# Side-chain replacements in a nanobody against a staphylococcal DUF3168 protein

The starting design was a 118-residue nanobody (VHH) modelled against a DUF3168 domain-containing protein from Staphylococcus.

Target sequence: MSRHPLVRMYQLINSNDELVQLIKSKQKTKTDELPIFTFKIPETYQKTEYAPFIRLTVINLGNAVYRDNDSDHYLFSFAVETFAKSISEAYEISQKIISIFKTIDSKCFAQDLSEDEEFSLYNNMLSFRVLLNGKEQ

Starting nanobody: QVQLVESGGGLVQAGGSLRLSCAASRSTFSFFLMGWYRQAPGKQRELVADIFREGIAFYADSVKGRFTIARDNAKNTAYLQMNSLKPEDTAVYYCNALSQRRKGAELWGQGTQVTVSS

Numbering is sequential along each chain, not an antibody scheme. Every structure here was computed, as was every verdict on binding, and nothing was measured.

The nanobody's CDR1 lay against the target helix carrying V7 and Y10, while CDR2 covered target H4, V7 and the stretch from F37 to K40. CDR3 reached target E33, I36, D17 and V20. Near the target's N terminus, R3 was held by hydrogen bonds from binder Y37 and N96 and a salt bridge with binder E106.

Each variant carried one replacement and was compared with the parent sequence, meaning the best design up to that point.

## L to W at position 98

Let's talk about L to W at position 98, where the CDR3 leucine packed against target R3. It was predicted to hurt binding badly. The tryptophan lay against target V7 and Q11 instead, while binder F32 lost V7 and binder E54 lost a hydrogen bond to target T38. The bulky ring probably displaced its neighbours.

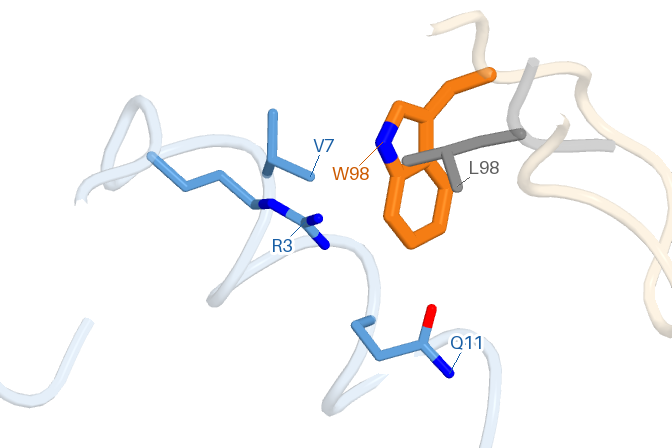
L to W at position 98 near target R3, V7 and Q11, with the old side chain gray, the new one orange and target residues blue. These views use one predicted model apiece and draw its polar contacts as dashes; only those that persist from model to model count as bonds in the text.

## N to Q at position 96

Binder N96 hydrogen-bonded to target R3. After N to Q at position 96, the modelled binder held on more loosely than the parent sequence. Glutamine kept the bond, but R3 lost its packing with binder L98 and its salt bridge with E106. The extra methylene may have disturbed the arrangement around the arginine.

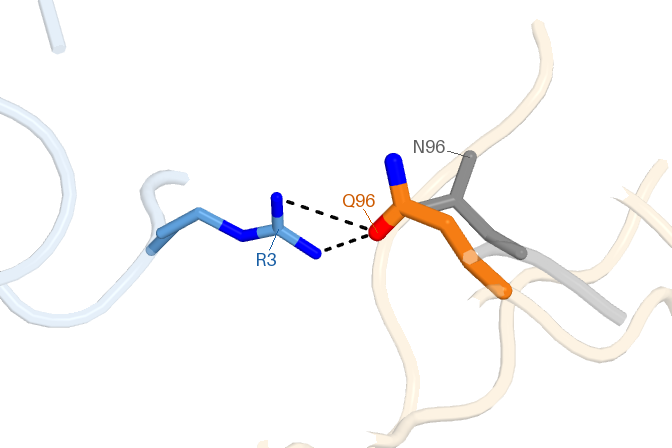
N to Q at position 96 beside target R3.

## Q to S at position 100

In CDR3, Q100 touched target E33 and hydrogen-bonded to the backbone of I36. Against the parent sequence, the variant with Q to S at position 100 won on predicted affinity and was carried forward. The serine's backbone hydrogen-bonded to target N14, while binder F32 gained target Q11 and binder F58 gained target F39. A smaller side chain may have let the loop settle differently.

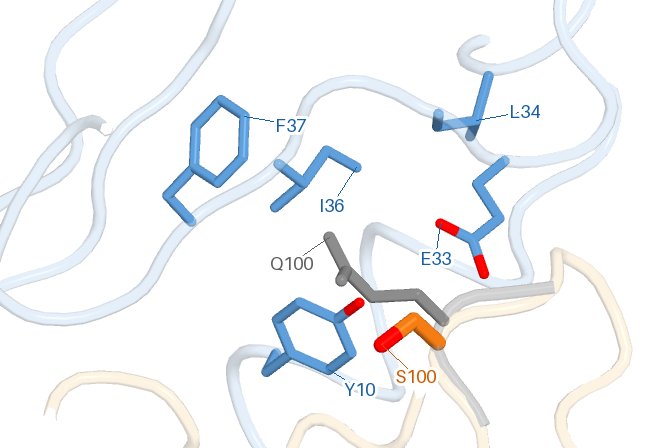
Q to S at position 100 with target Y10, E33, L34, I36 and F37.

## E to Y at position 54

Next came E to Y at position 54, where the CDR2 glutamate hydrogen-bonded to the side chain and backbone of target T38 and packed against T38 and K40. Predicted binding suffered greatly. Tyrosine kept only the K40 contact, probably because its ring could not reproduce the carboxylate's hydrogen bonding.

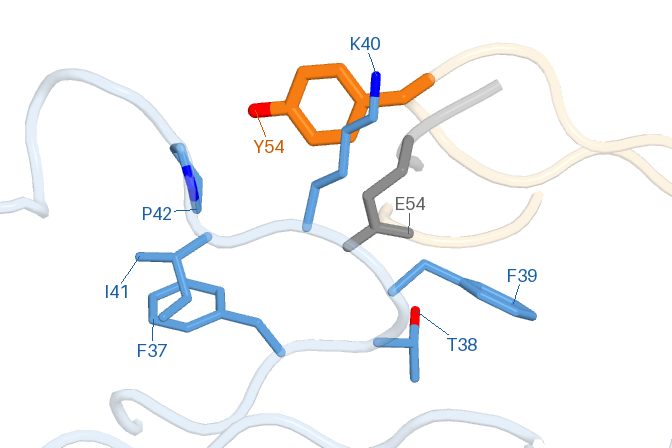
E to Y at position 54 beside target F37 through P42.

## L to Y at position 33

Binder L33, in CDR1, only grazed target R3 and V7 in the parent sequence. After L to Y at position 33, the binder was expected to hold on more tightly, and this became the new parent sequence. Tyrosine packed against both residues, apparently filling space that leucine had left. An aromatic ring can suit both a valine and the flat end of an arginine.

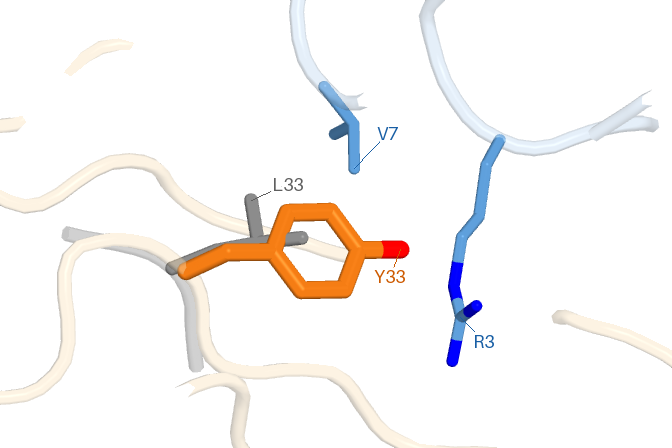
L to Y at position 33 with target R3 and V7.

## T to G at position 28

Binder T28, also in CDR1, had no stable contact with the target. The variant with T to G at position 28 roughly tied the parent sequence on predicted affinity and was not kept. Glycine made no lasting contact either, suggesting that this side chain contributed little.

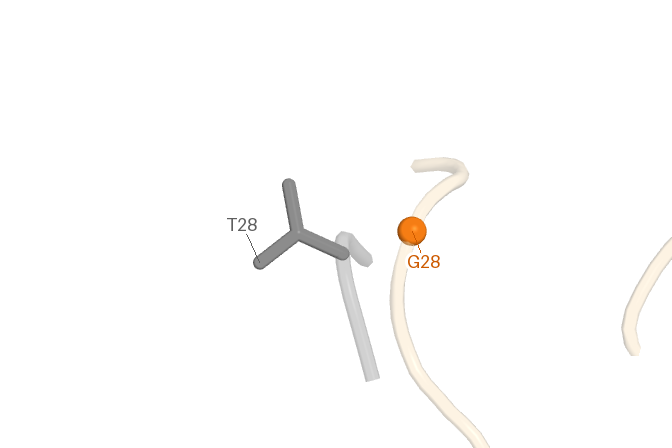
T to G at position 28, with no target residue near enough to draw.

## F to Y at position 32

Consider F to Y at position 32, where the binder's ring rested on target V7, Y10 and Q11. It was predicted to hurt binding severely, and no reliable bound arrangement emerged. The added hydroxyl may have lacked room or a partner, though there were no trustworthy contacts to check this against.

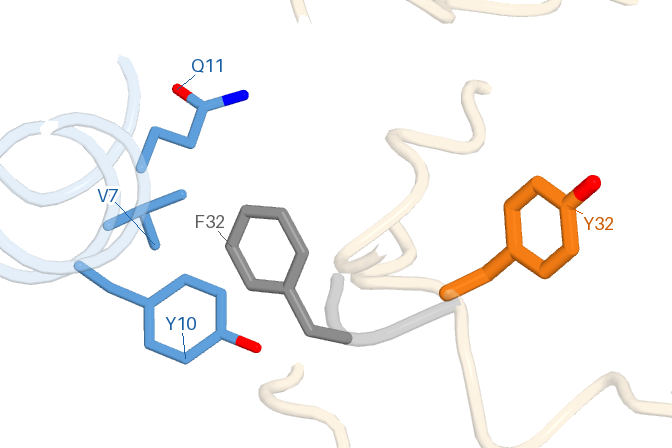
F to Y at position 32 near target V7, Y10 and Q11.

## F to M at position 32

The same phenylalanine spanned target V7, Y10 and Q11. After F to M at position 32, the computed grip was looser than the parent sequence's. Methionine touched only Y10. Although hydrophobic, its flexible chain probably could not cover the helix as a flat ring did.

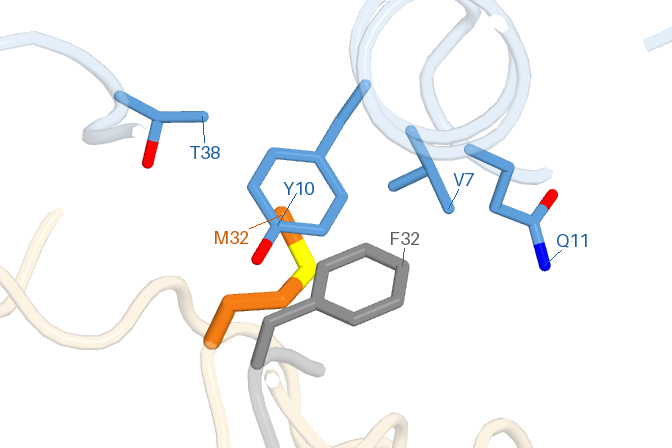
F to M at position 32 with target V7, Y10, Q11 and T38.

## I to D at position 56

In CDR2, I56 packed against target F39. The variant with I to D at position 56 lost heavily to the parent sequence on predicted affinity. Aspartate still touched F39, but binder E54 lost its packing on target T38 and its hydrogen bond to that residue's backbone. A charge probably suited the aromatic surface poorly, and it may also have repelled E54.

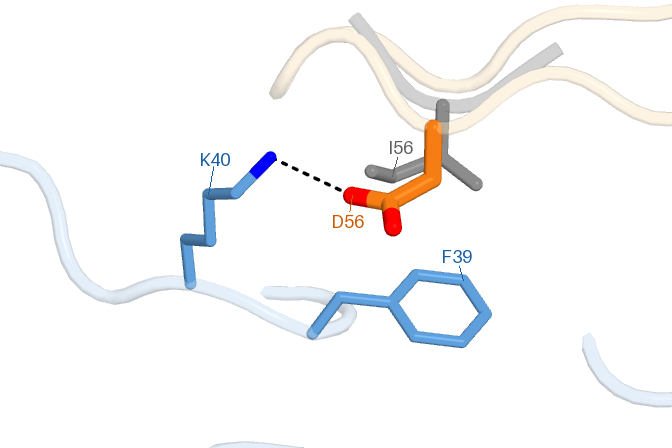
I to D at position 56 beside target F39 and K40.

## F to D at position 52

Now take F to D at position 52, where the CDR2 phenylalanine nestled among target H4, L6, V7, T38 and F39. It was predicted to do great harm to binding, and the complex could not be modelled with confidence. Aspartate presumably removed much of the packing while putting a charge into a largely nonpolar site.

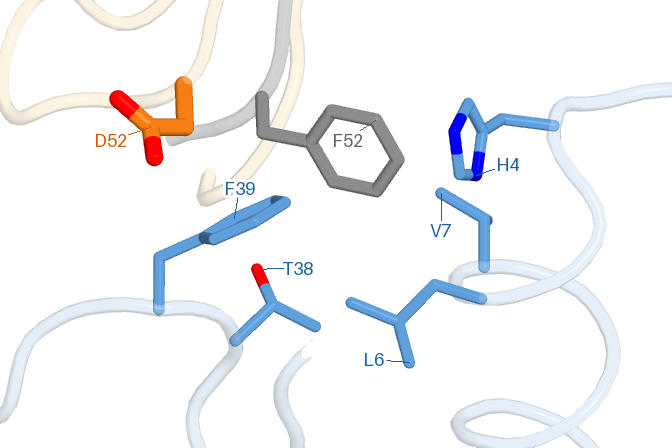
F to D at position 52 near target H4, L6, V7, T38 and F39.

## F to V at position 32

Binder F32 still lay across target V7, Y10 and Q11. After F to V at position 32, the binder was predicted to hold on far more loosely than the parent sequence. Valine, like methionine, reached only Y10. Together, the replacements here suggested a need for phenylalanine's particular shape and nonpolar edge.

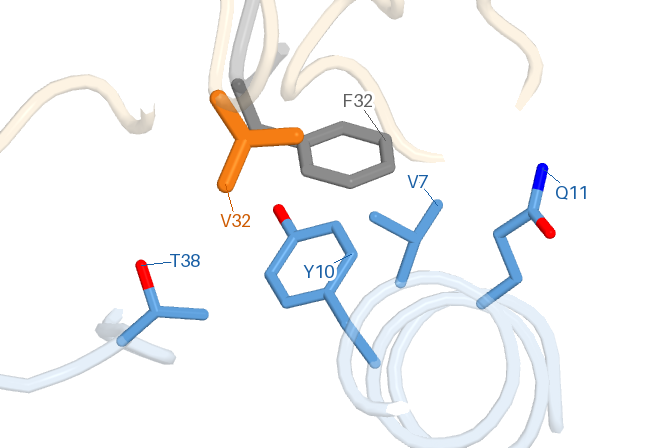
F to V at position 32 with target V7, Y10, Q11 and T38.

## L to R at position 98

Binder L98 packed against target R3. The variant with L to R at position 98 fell far behind the parent sequence on predicted affinity, with no dependable placement on the target. Arginine and tryptophan are both larger than leucine, so crowding could explain both results. A positive charge beside R3 may have added repulsion.

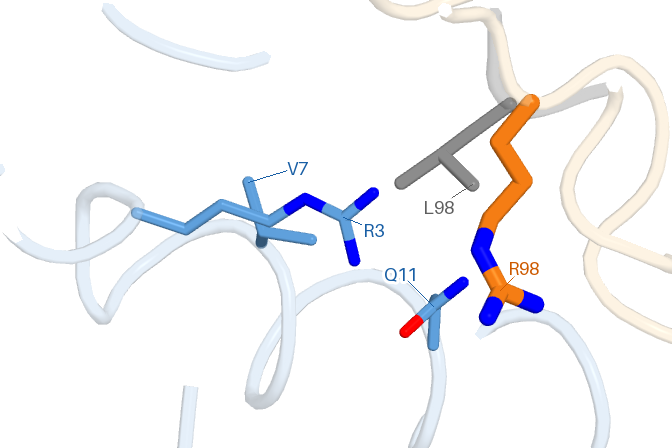
L to R at position 98, laid onto the earlier design's pose near target R3, V7 and Q11.

## E to N at position 54

Let's look at E to N at position 54, which replaced the glutamate that hydrogen-bonded to target T38 and touched K40. It was predicted to hurt binding. Asparagine packed against target F39 but, like tyrosine, made no hydrogen bond to T38. Polarity alone seemed insufficient without glutamate's reach or charge.

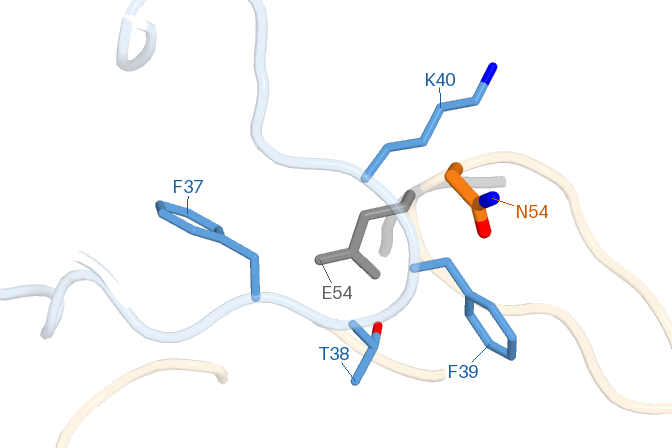
E to N at position 54 beside target F37, T38, F39 and K40.

## R to S at position 102

In CDR3, R102 formed a salt bridge with target D17 and touched V20, but also sat near the positive target K24. After R to S at position 102, the modelled binder held on more tightly, and the replacement was kept. Serine hydrogen-bonded to the backbone of target N14, and binder K103 gained contact with target S15. These contacts, plus relief from repulsion, may have outweighed the lost salt bridge.

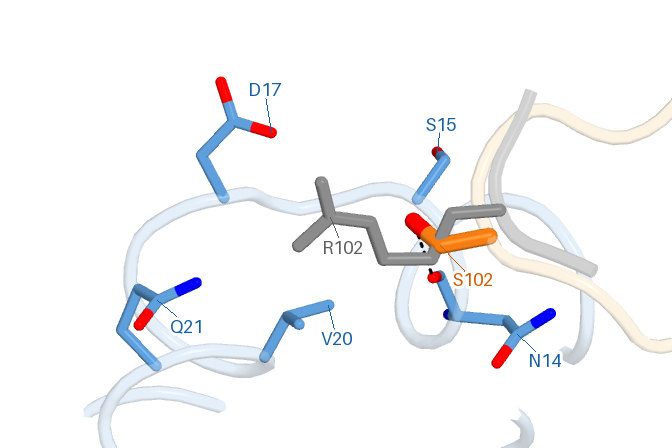
R to S at position 102 with target N14, S15, D17, V20 and Q21.

## F to R at position 52

Binder F52 sat among target H4, L6, V7, T38 and F39. Against the parent sequence, the variant with F to R at position 52 lost by a wide margin on predicted affinity and gave no credible docked structure. Since aspartate had fared similarly, the site probably disfavored trading the ring for a charge of either sign.

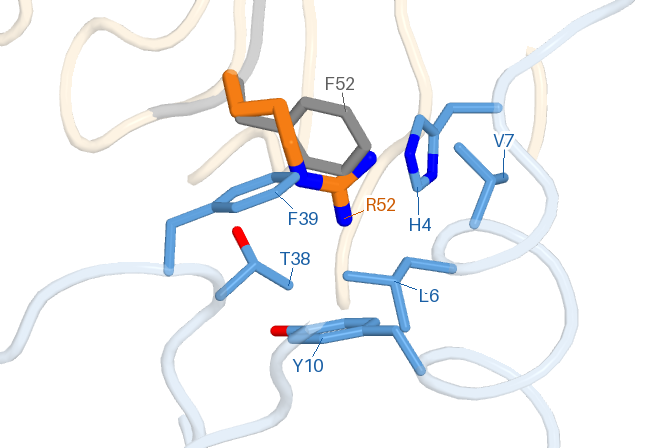
F to R at position 52, laid onto the earlier design's pose near target H4, L6, V7, Y10, T38 and F39.

## What this target wants from a binder

The best design combined Q to S at position 100, L to Y at position 33 and R to S at position 102. Its interface was modelled with confidence, and its predicted binding was far better than the starting design's.

Final nanobody: QVQLVESGGGLVQAGGSLRLSCAASRSTFSFFYMGWYRQAPGKQRELVADIFREGIAFYADSVKGRFTIARDNAKNTAYLQMNSLKPEDTAVYYCNALSSRSKGAELWGQGTQVTVSS

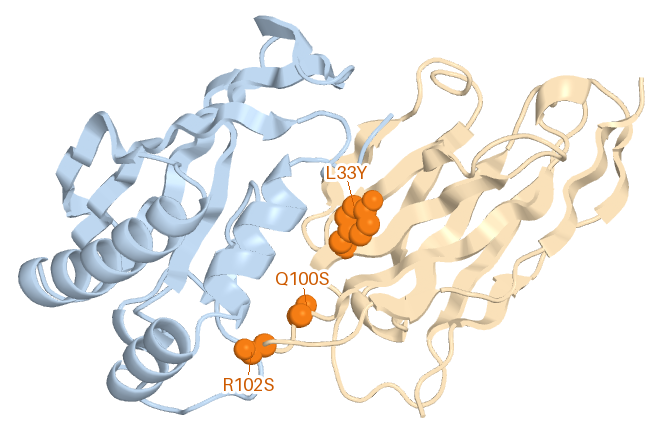
The final complex, with the target pale blue, the binder pale orange and side chains differing from the start as orange spheres.

The predictions favored a hydrophobic centre around target V7, covered by binder F32, Y33 and F52. Beside it, they favored nonpolar I56 against target F39 and glutamate at position 54 for hydrogen bonding to target T38.

Around target R3, they favored keeping the binder's compact N96 and L98. Binder Y37 and E106 also held that arginine, although neither was varied. In CDR3, small serines at positions 100 and 102 were preferred, both hydrogen-bonding to target N14, while binder K103 paired with target D17 in the final model.

The predictions argued against charges at binder positions 52 and 56, longer or bulkier side chains at 96 and 98, and giving up the T38 hydrogen bonds at 54. At position 32, they disfavored even the addition of a hydroxyl.